The target was a YlxR domain-containing protein with the sequence: MRPKHVPQRTCIACRSHDAKRGLVRVVRTTEGTVEVDETGKKNGRGAYLCRYRDCWEAGVARKALDNALKLQIDPESRARLKSYGESLPERSAADVEE

The starting binder was a nanobody (VHH), numbered sequentially along its chain: QVQLQESGGGLVQAGGSLRLSCAAAGRTSDINDVGWFRQAPGKEREFVGTMFLRLDAPYYADSVKGRFIISRDNAKNTVYLQMNSLKPEDTAVYYCAAEVNSDGSRRRYQYWGQGTQVTVSS

The predicted pose of the binder on its target:
């Protein structure tokens, strides 16, 4: 008998599943709109990105987010997603030592 | 499990170009992204940009955006940093680093190269 499966959220850009700052959910709602889901509670298909500017910019600029949400994201929604990502911090160089 | 080696550094005039290489060996299939960092004397190490390998997509810090280009050659397990329109403030030791998923680790980049010196003269 397999143990009960618990889904693991993974950033579509860096593939991290253990982000200290958490993952941000982007949702395609049941109405077909695409928006940031800060609480993670909105109904719909979701994809995750680290709360870091680099992951967000890369994930939003490429079709990876569209593929994960199974739709072509409209230009206005993509602009809003890019703007949200620009508010996020850069990764720090503080991780340069063991 | 992963070894990185930078190459291509040197002395160049302001306005010039250089291409750095980051060659990866070992368990290269485990690498999620390859980042570039630089450190000038007396300064903290600064993030330059990264290549997200699964997305085949680069990201650049604001200080280099439009001037630097990150690319890769999967067959050679190599990521490149093409530096154009170089300025004296780009003078630094440049490091590449690899991120591999690591449960329990607090560090995003677990593997680092030894660095390559880039010197941009006025």

All complexes described here were modelled, and the binding outcomes drawn from them are predictions rather than measurements.

The first design carried Leu55Gln in CDR2 and gave a large predicted loss against the starting nanobody, which remained the running best. Leucine had rested against the target's Ala13 and Ala58, whereas the glutamine variant could not be placed reliably. A polar amide was probably a poor partner for these small nonpolar side chains.

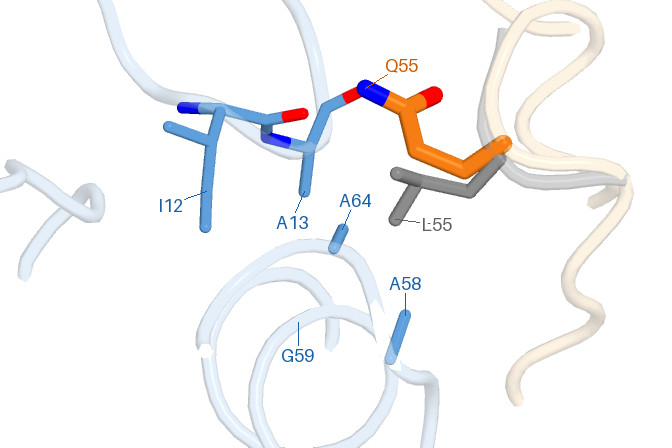
Leu55Gln overlaid on the earlier pose, with the old side chain gray, the new one orange and target residues, including Ala13 and Ala58, blue. These views use one predicted model apiece and draw its polar contacts as dashes; some don't hold up in repeat predictions, and the text doesn't count them.

In CDR3, Arg108Ser produced a predicted loss. Arginine had formed a salt bridge with the target's Asp54 while lying against the like-charged target residue Arg91. The serine variant had no dependable pose, but so short a side chain presumably gave up the bridge and the packing without replacing either.

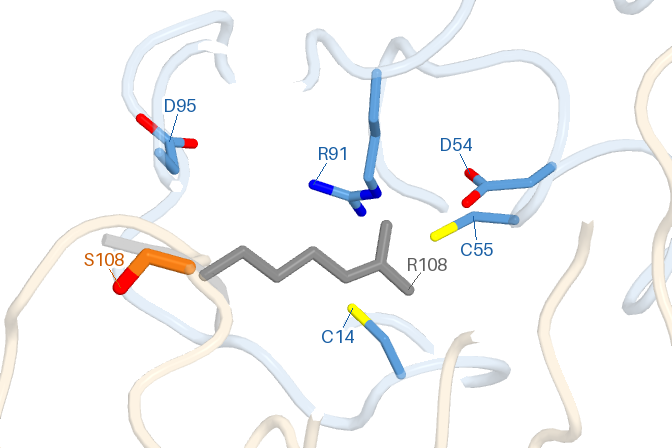
Arg108Ser overlaid on the earlier pose, near target Asp54 and Arg91.

The CDR2 substitution Tyr59His brought a predicted gain and became the running best. Tyrosine had touched the target's Arg53, Asp54, Glu57 and Glu90, hydrogen bonding only to Glu90. Histidine bonded to both glutamates, which may have outweighed the disappearance of a salt bridge between binder Lys65 and target Glu57.

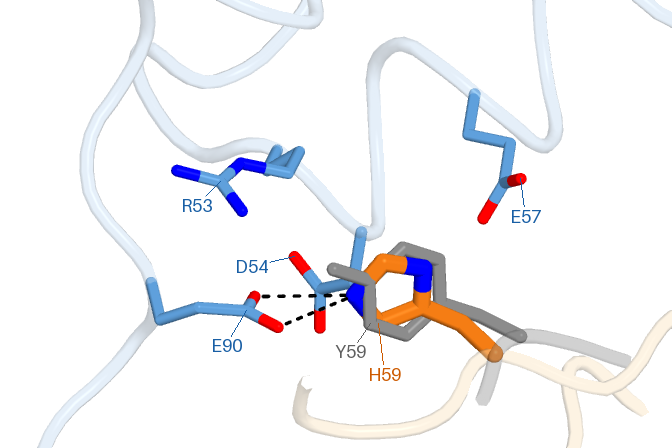
Tyr59His among target Arg53, Asp54, Glu57 and Glu90.

At the same position, His59Lys led to a large predicted loss. No trustworthy pose replaced the one in which histidine had linked target Glu57 and Glu90. Positive charge alone therefore seemed insufficient for this largely acidic patch, perhaps because flexible lysine lacked the ring's hydrogen-bonding geometry and would also lie near target Arg53.

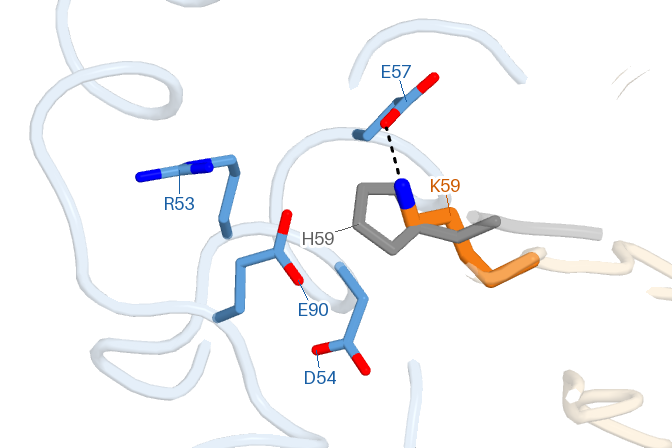
His59Lys with target Arg53, Asp54, Glu57 and Glu90.

A predicted loss followed Phe52Tyr, also in CDR2. Both rings lay against the target's Ala13, Cys14, Asp54, Cys55 and Ala58, and tyrosine added a hydrogen bond to Asp54. That bond may not have repaid the cost of stripping water from a hydroxyl in mostly nonpolar surroundings.

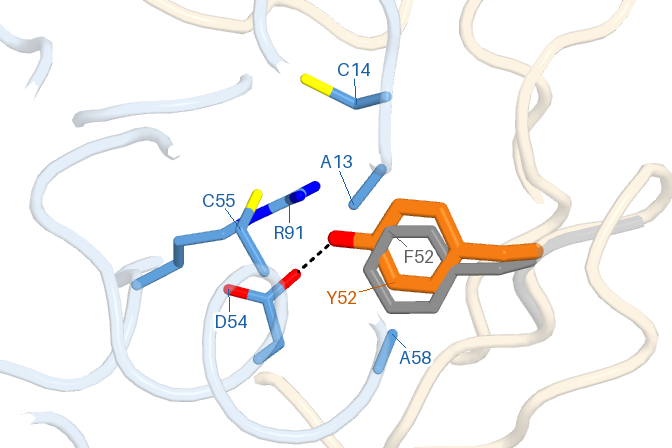
Phe52Tyr beside target Ala13, Cys14, Asp54, Cys55 and Ala58.

The design bearing Tyr109Ile in CDR3 showed a large predicted loss. Tyrosine had only grazed the target's Arg91, yet with isoleucine the binder's placement became uncertain. So slight a contact did not explain the result, although the ring may have supported the shape of the loop.

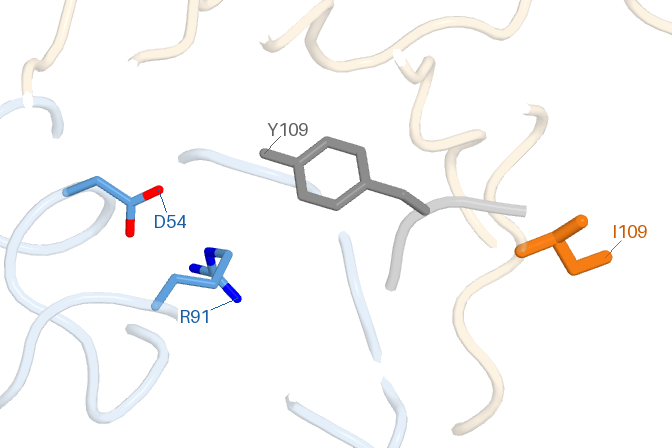
Tyr109Ile overlaid on the earlier pose, near target Asp54 and Arg91.

Arg106Leu, in the same loop, left predicted binding essentially unchanged and was not kept. Arginine had brushed the target's Glu97 and Glu98, while leucine found no consistent partner, and binder Phe47 lost its contact with target Glu90. These interactions appeared to contribute little in this design.

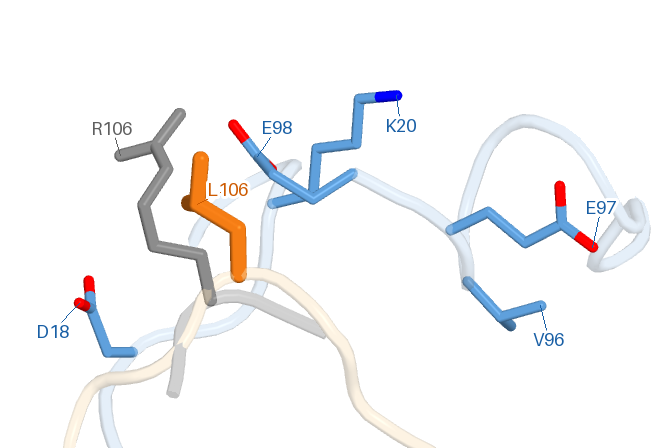
Arg106Leu with target Asp18, Lys20, Glu97 and Glu98.

Back in CDR2, Phe52Asp caused a large predicted loss. The phenyl ring had covered the target patch around Ala13, Cys14, Cys55 and Ala58, and no convincing complex emerged without it. Aspartate offered little nonpolar surface and would have brought a negative charge near target Asp54. Together with the tyrosine result, this suggested a preference for a wholly nonpolar ring.

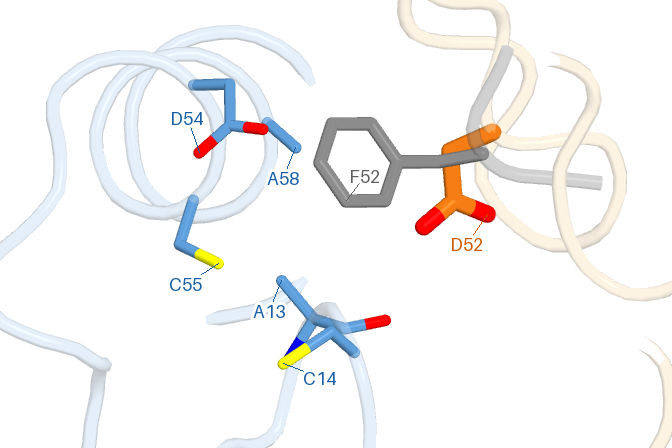
Phe52Asp beside target Ala13, Cys14, Asp54, Cys55 and Ala58.

Neither a predicted gain nor a loss came from Arg106Thr, so arginine stayed. Its faint contacts with target Glu97 and Glu98 gave way to equally faint ones with His17, Asp18 and Lys20. Binder Arg107 took over the salt bridge to target Asp54 from binder Arg108, and framework Arg45 paired with target Glu97, a rearrangement whose effects seemed to cancel.

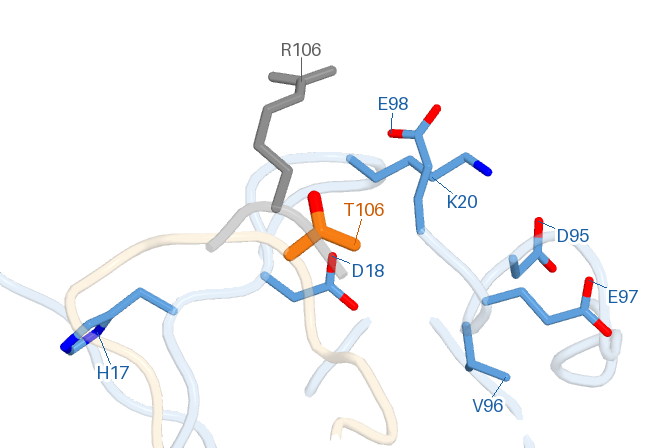
Arg106Thr with target His17, Asp18, Lys20, Glu97 and Glu98.

With Arg106His, the prediction was again about level with the running best, which was retained. Histidine kept only a glancing contact with the target's Glu98, consistent with a position at the margin of this interface.

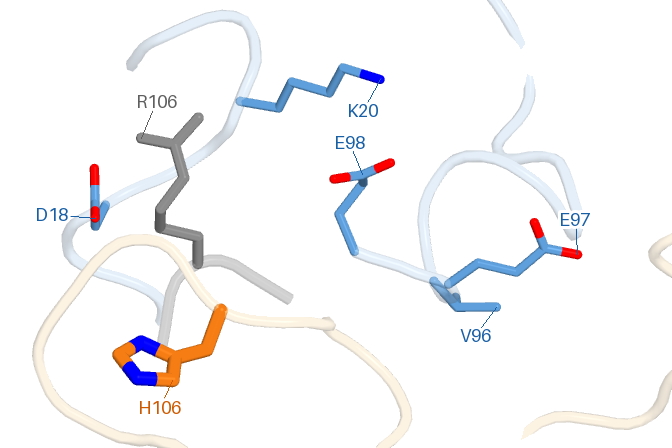
Arg106His near target Val96, Glu97 and Glu98.

In CDR1, Asp33Thr yielded a predicted gain and was carried forward. Both side chains made only marginal contact with the target's Cys14, so the direct contacts did not account for it. Elsewhere, binder Thr50 gained a hydrogen bond to target Asp54, and binder Arg54 settled against target Arg15. Removing the charge may have let the neighbouring CDR2 sit more favourably.

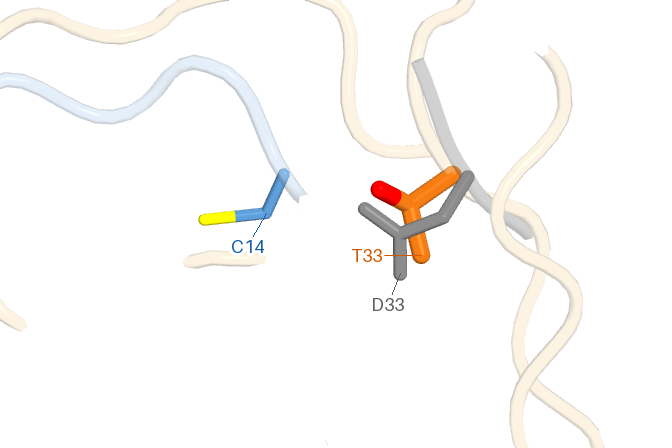
Asp33Thr next to target Cys14.

The charge reversal Arg108Glu in CDR3 gave a predicted gain and joined the running best. Arginine's salt bridge to target Asp54 was lost, but its like-charge encounter with target Arg91 became a salt bridge. Glutamate also lay against the target's Ala19 and Tyr52 and hydrogen bonded to that tyrosine and the Lys20 backbone, while framework Phe47 gained contact with target Arg91. Replacing a mixture of attraction and repulsion with this complementary network probably accounted for the gain.

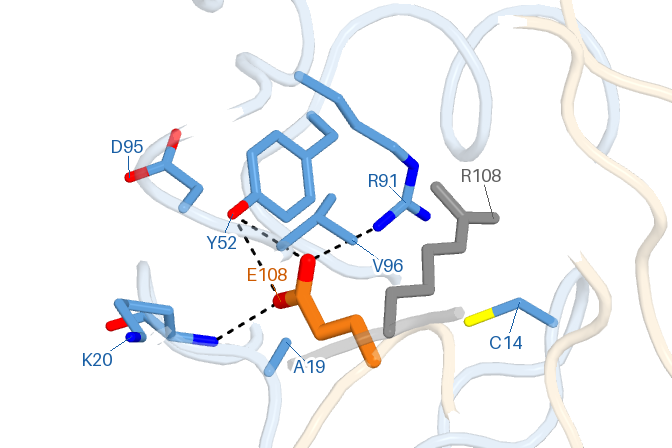
Arg108Glu among target Ala19, Lys20, Tyr52 and Arg91.

On this background, Arg106Ser resulted in a large predicted loss. Arginine had merely skimmed the target's Asp18, but the serine variant could not be positioned with confidence. The contacts did not explain this. Leucine, threonine and histidine had been tolerated in an earlier running best, so either serine itself or the altered background could have been responsible.

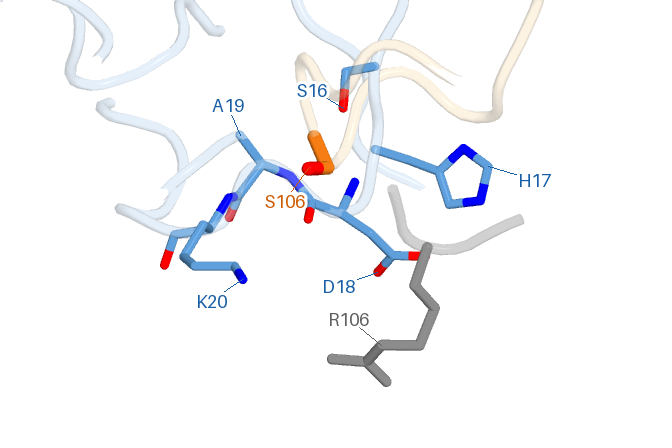
Arg106Ser overlaid on the earlier pose, near target His17, Asp18 and Lys20.

Glu108Leu registered a predicted loss. Leucine still touched the target's Tyr52 and reached Asp95 and Val96, but it could form neither glutamate's hydrogen bonds nor its salt bridge to target Arg91. Nonpolar contact alone appeared to be an inadequate substitute, and glutamate was kept.

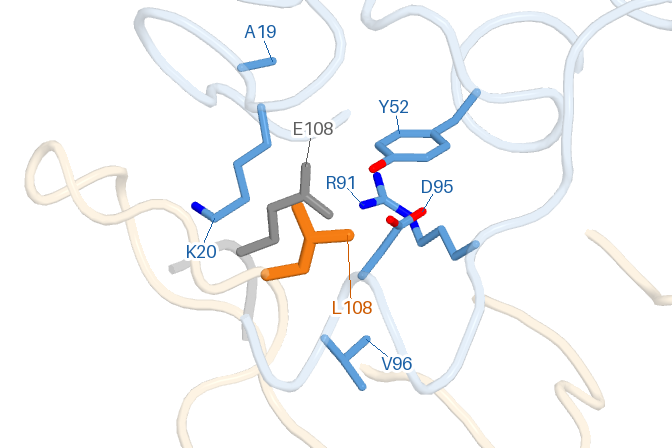
Glu108Leu with target Tyr52, Arg91, Asp95 and Val96.

A predicted gain accompanied Ala57Tyr in CDR2, making this design the running best. Alanine had reached only the target's Arg62, whereas tyrosine stretched along the helix over Glu57, Ala58, Ala61 and Arg62 and hydrogen bonded to Glu57. Binder Leu55 also gained packing and a backbone hydrogen bond with target Arg62, and binder Thr33 closed against target Cys14. The larger ring probably filled unused space and steadied the loop.

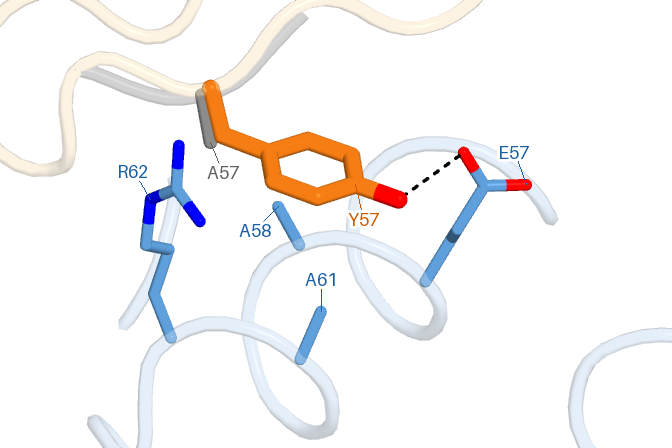
Ala57Tyr alongside target Glu57, Ala58, Ala61 and Arg62.

Gly104Tyr in CDR3 made no appreciable difference to predicted binding and was not adopted. Glycine had been just within reach of the target's His17 and Asp18, and tyrosine made no lasting contact. Binder Ser102 and Arg106 also lost their respective packing against those two residues. Added bulk seemed to offer nothing without a surface to receive it.

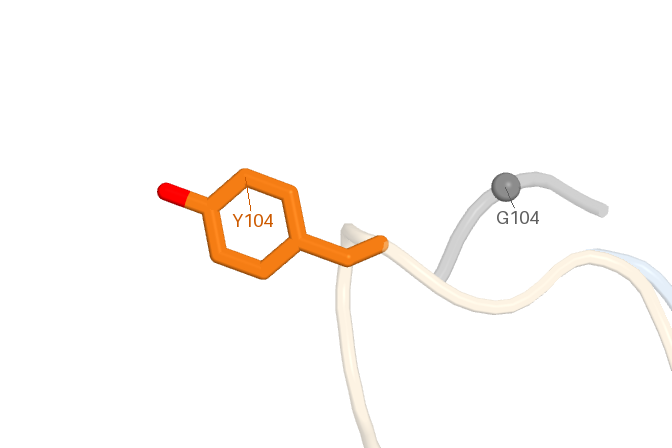
Gly104Tyr, with the old binder overlaid on the new pose and no target residue close enough to be drawn.

His59Asn in CDR2 incurred a large predicted loss. Asparagine kept the hydrogen bond to target Glu57 and the contact with Asp54, but lost the bond to Glu90 and the rest of histidine's packing. Binder Asp62 gained a backbone hydrogen bond with target Glu90, which also brought two negative charges together. The smaller amide apparently could not span the site as histidine had.

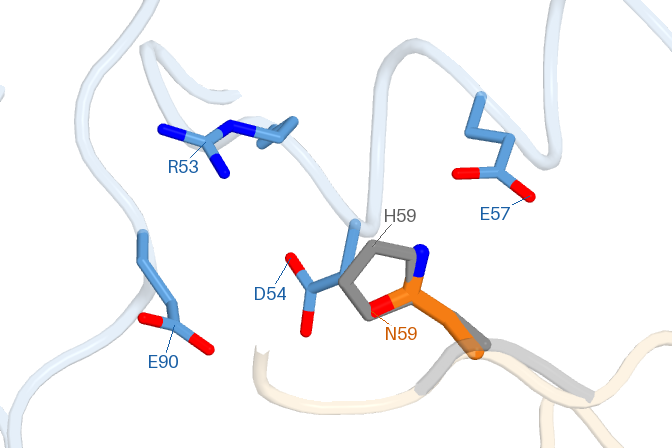
His59Asn among target Arg53, Asp54, Glu57 and Glu90.

The best design overall, Asp33Thr/Ala57Tyr/Tyr59His/Arg108Glu, showed a large predicted gain over the starting nanobody and had a confidently modelled interface. Its sequence was: QVQLQESGGGLVQAGGSLRLSCAAAGRTSDINTVGWFRQAPGKEREFVGTMFLRLDYPHYADSVKGRFIISRDNAKNTVYLQMNSLKPEDTAVYYCAAEVNSDGSRREYQYWGQGTQVTVSS

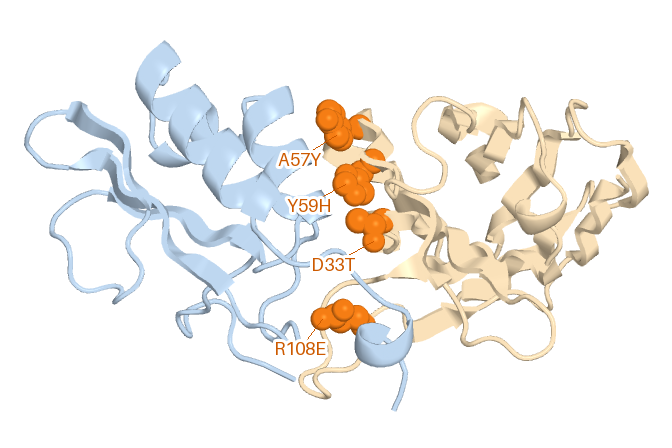
The whole final complex, with the target pale blue, the binder pale orange and side chains that differ from the start as orange spheres.

Taken together, the predictions favoured a binder whose CDR2 covered the target's helix from Arg53 to Arg62 and the adjoining Ala13 and Cys14. This called for a nonpolar ring at binder position 52, a hydrophobic side chain such as leucine at 55, a tyrosine able to both pack and hydrogen bond at 57, and a histidine at 59 linking target Glu57 and Glu90. In CDR1, neutral threonine was preferred to aspartate at 33. In CDR3, the predictions favoured glutamate at 108, facing target Arg91, Tyr52 and the Lys20 backbone, and retention of tyrosine at 109.

They disfavoured added polarity at binder positions 52 and 55, lysine or asparagine at 59, and serine or leucine at 108. Substitutions at 104 and 106 offered no predicted gain, and the losses with Arg106Ser and Tyr109Ile cautioned against assuming that a residue with little target contact could be replaced freely.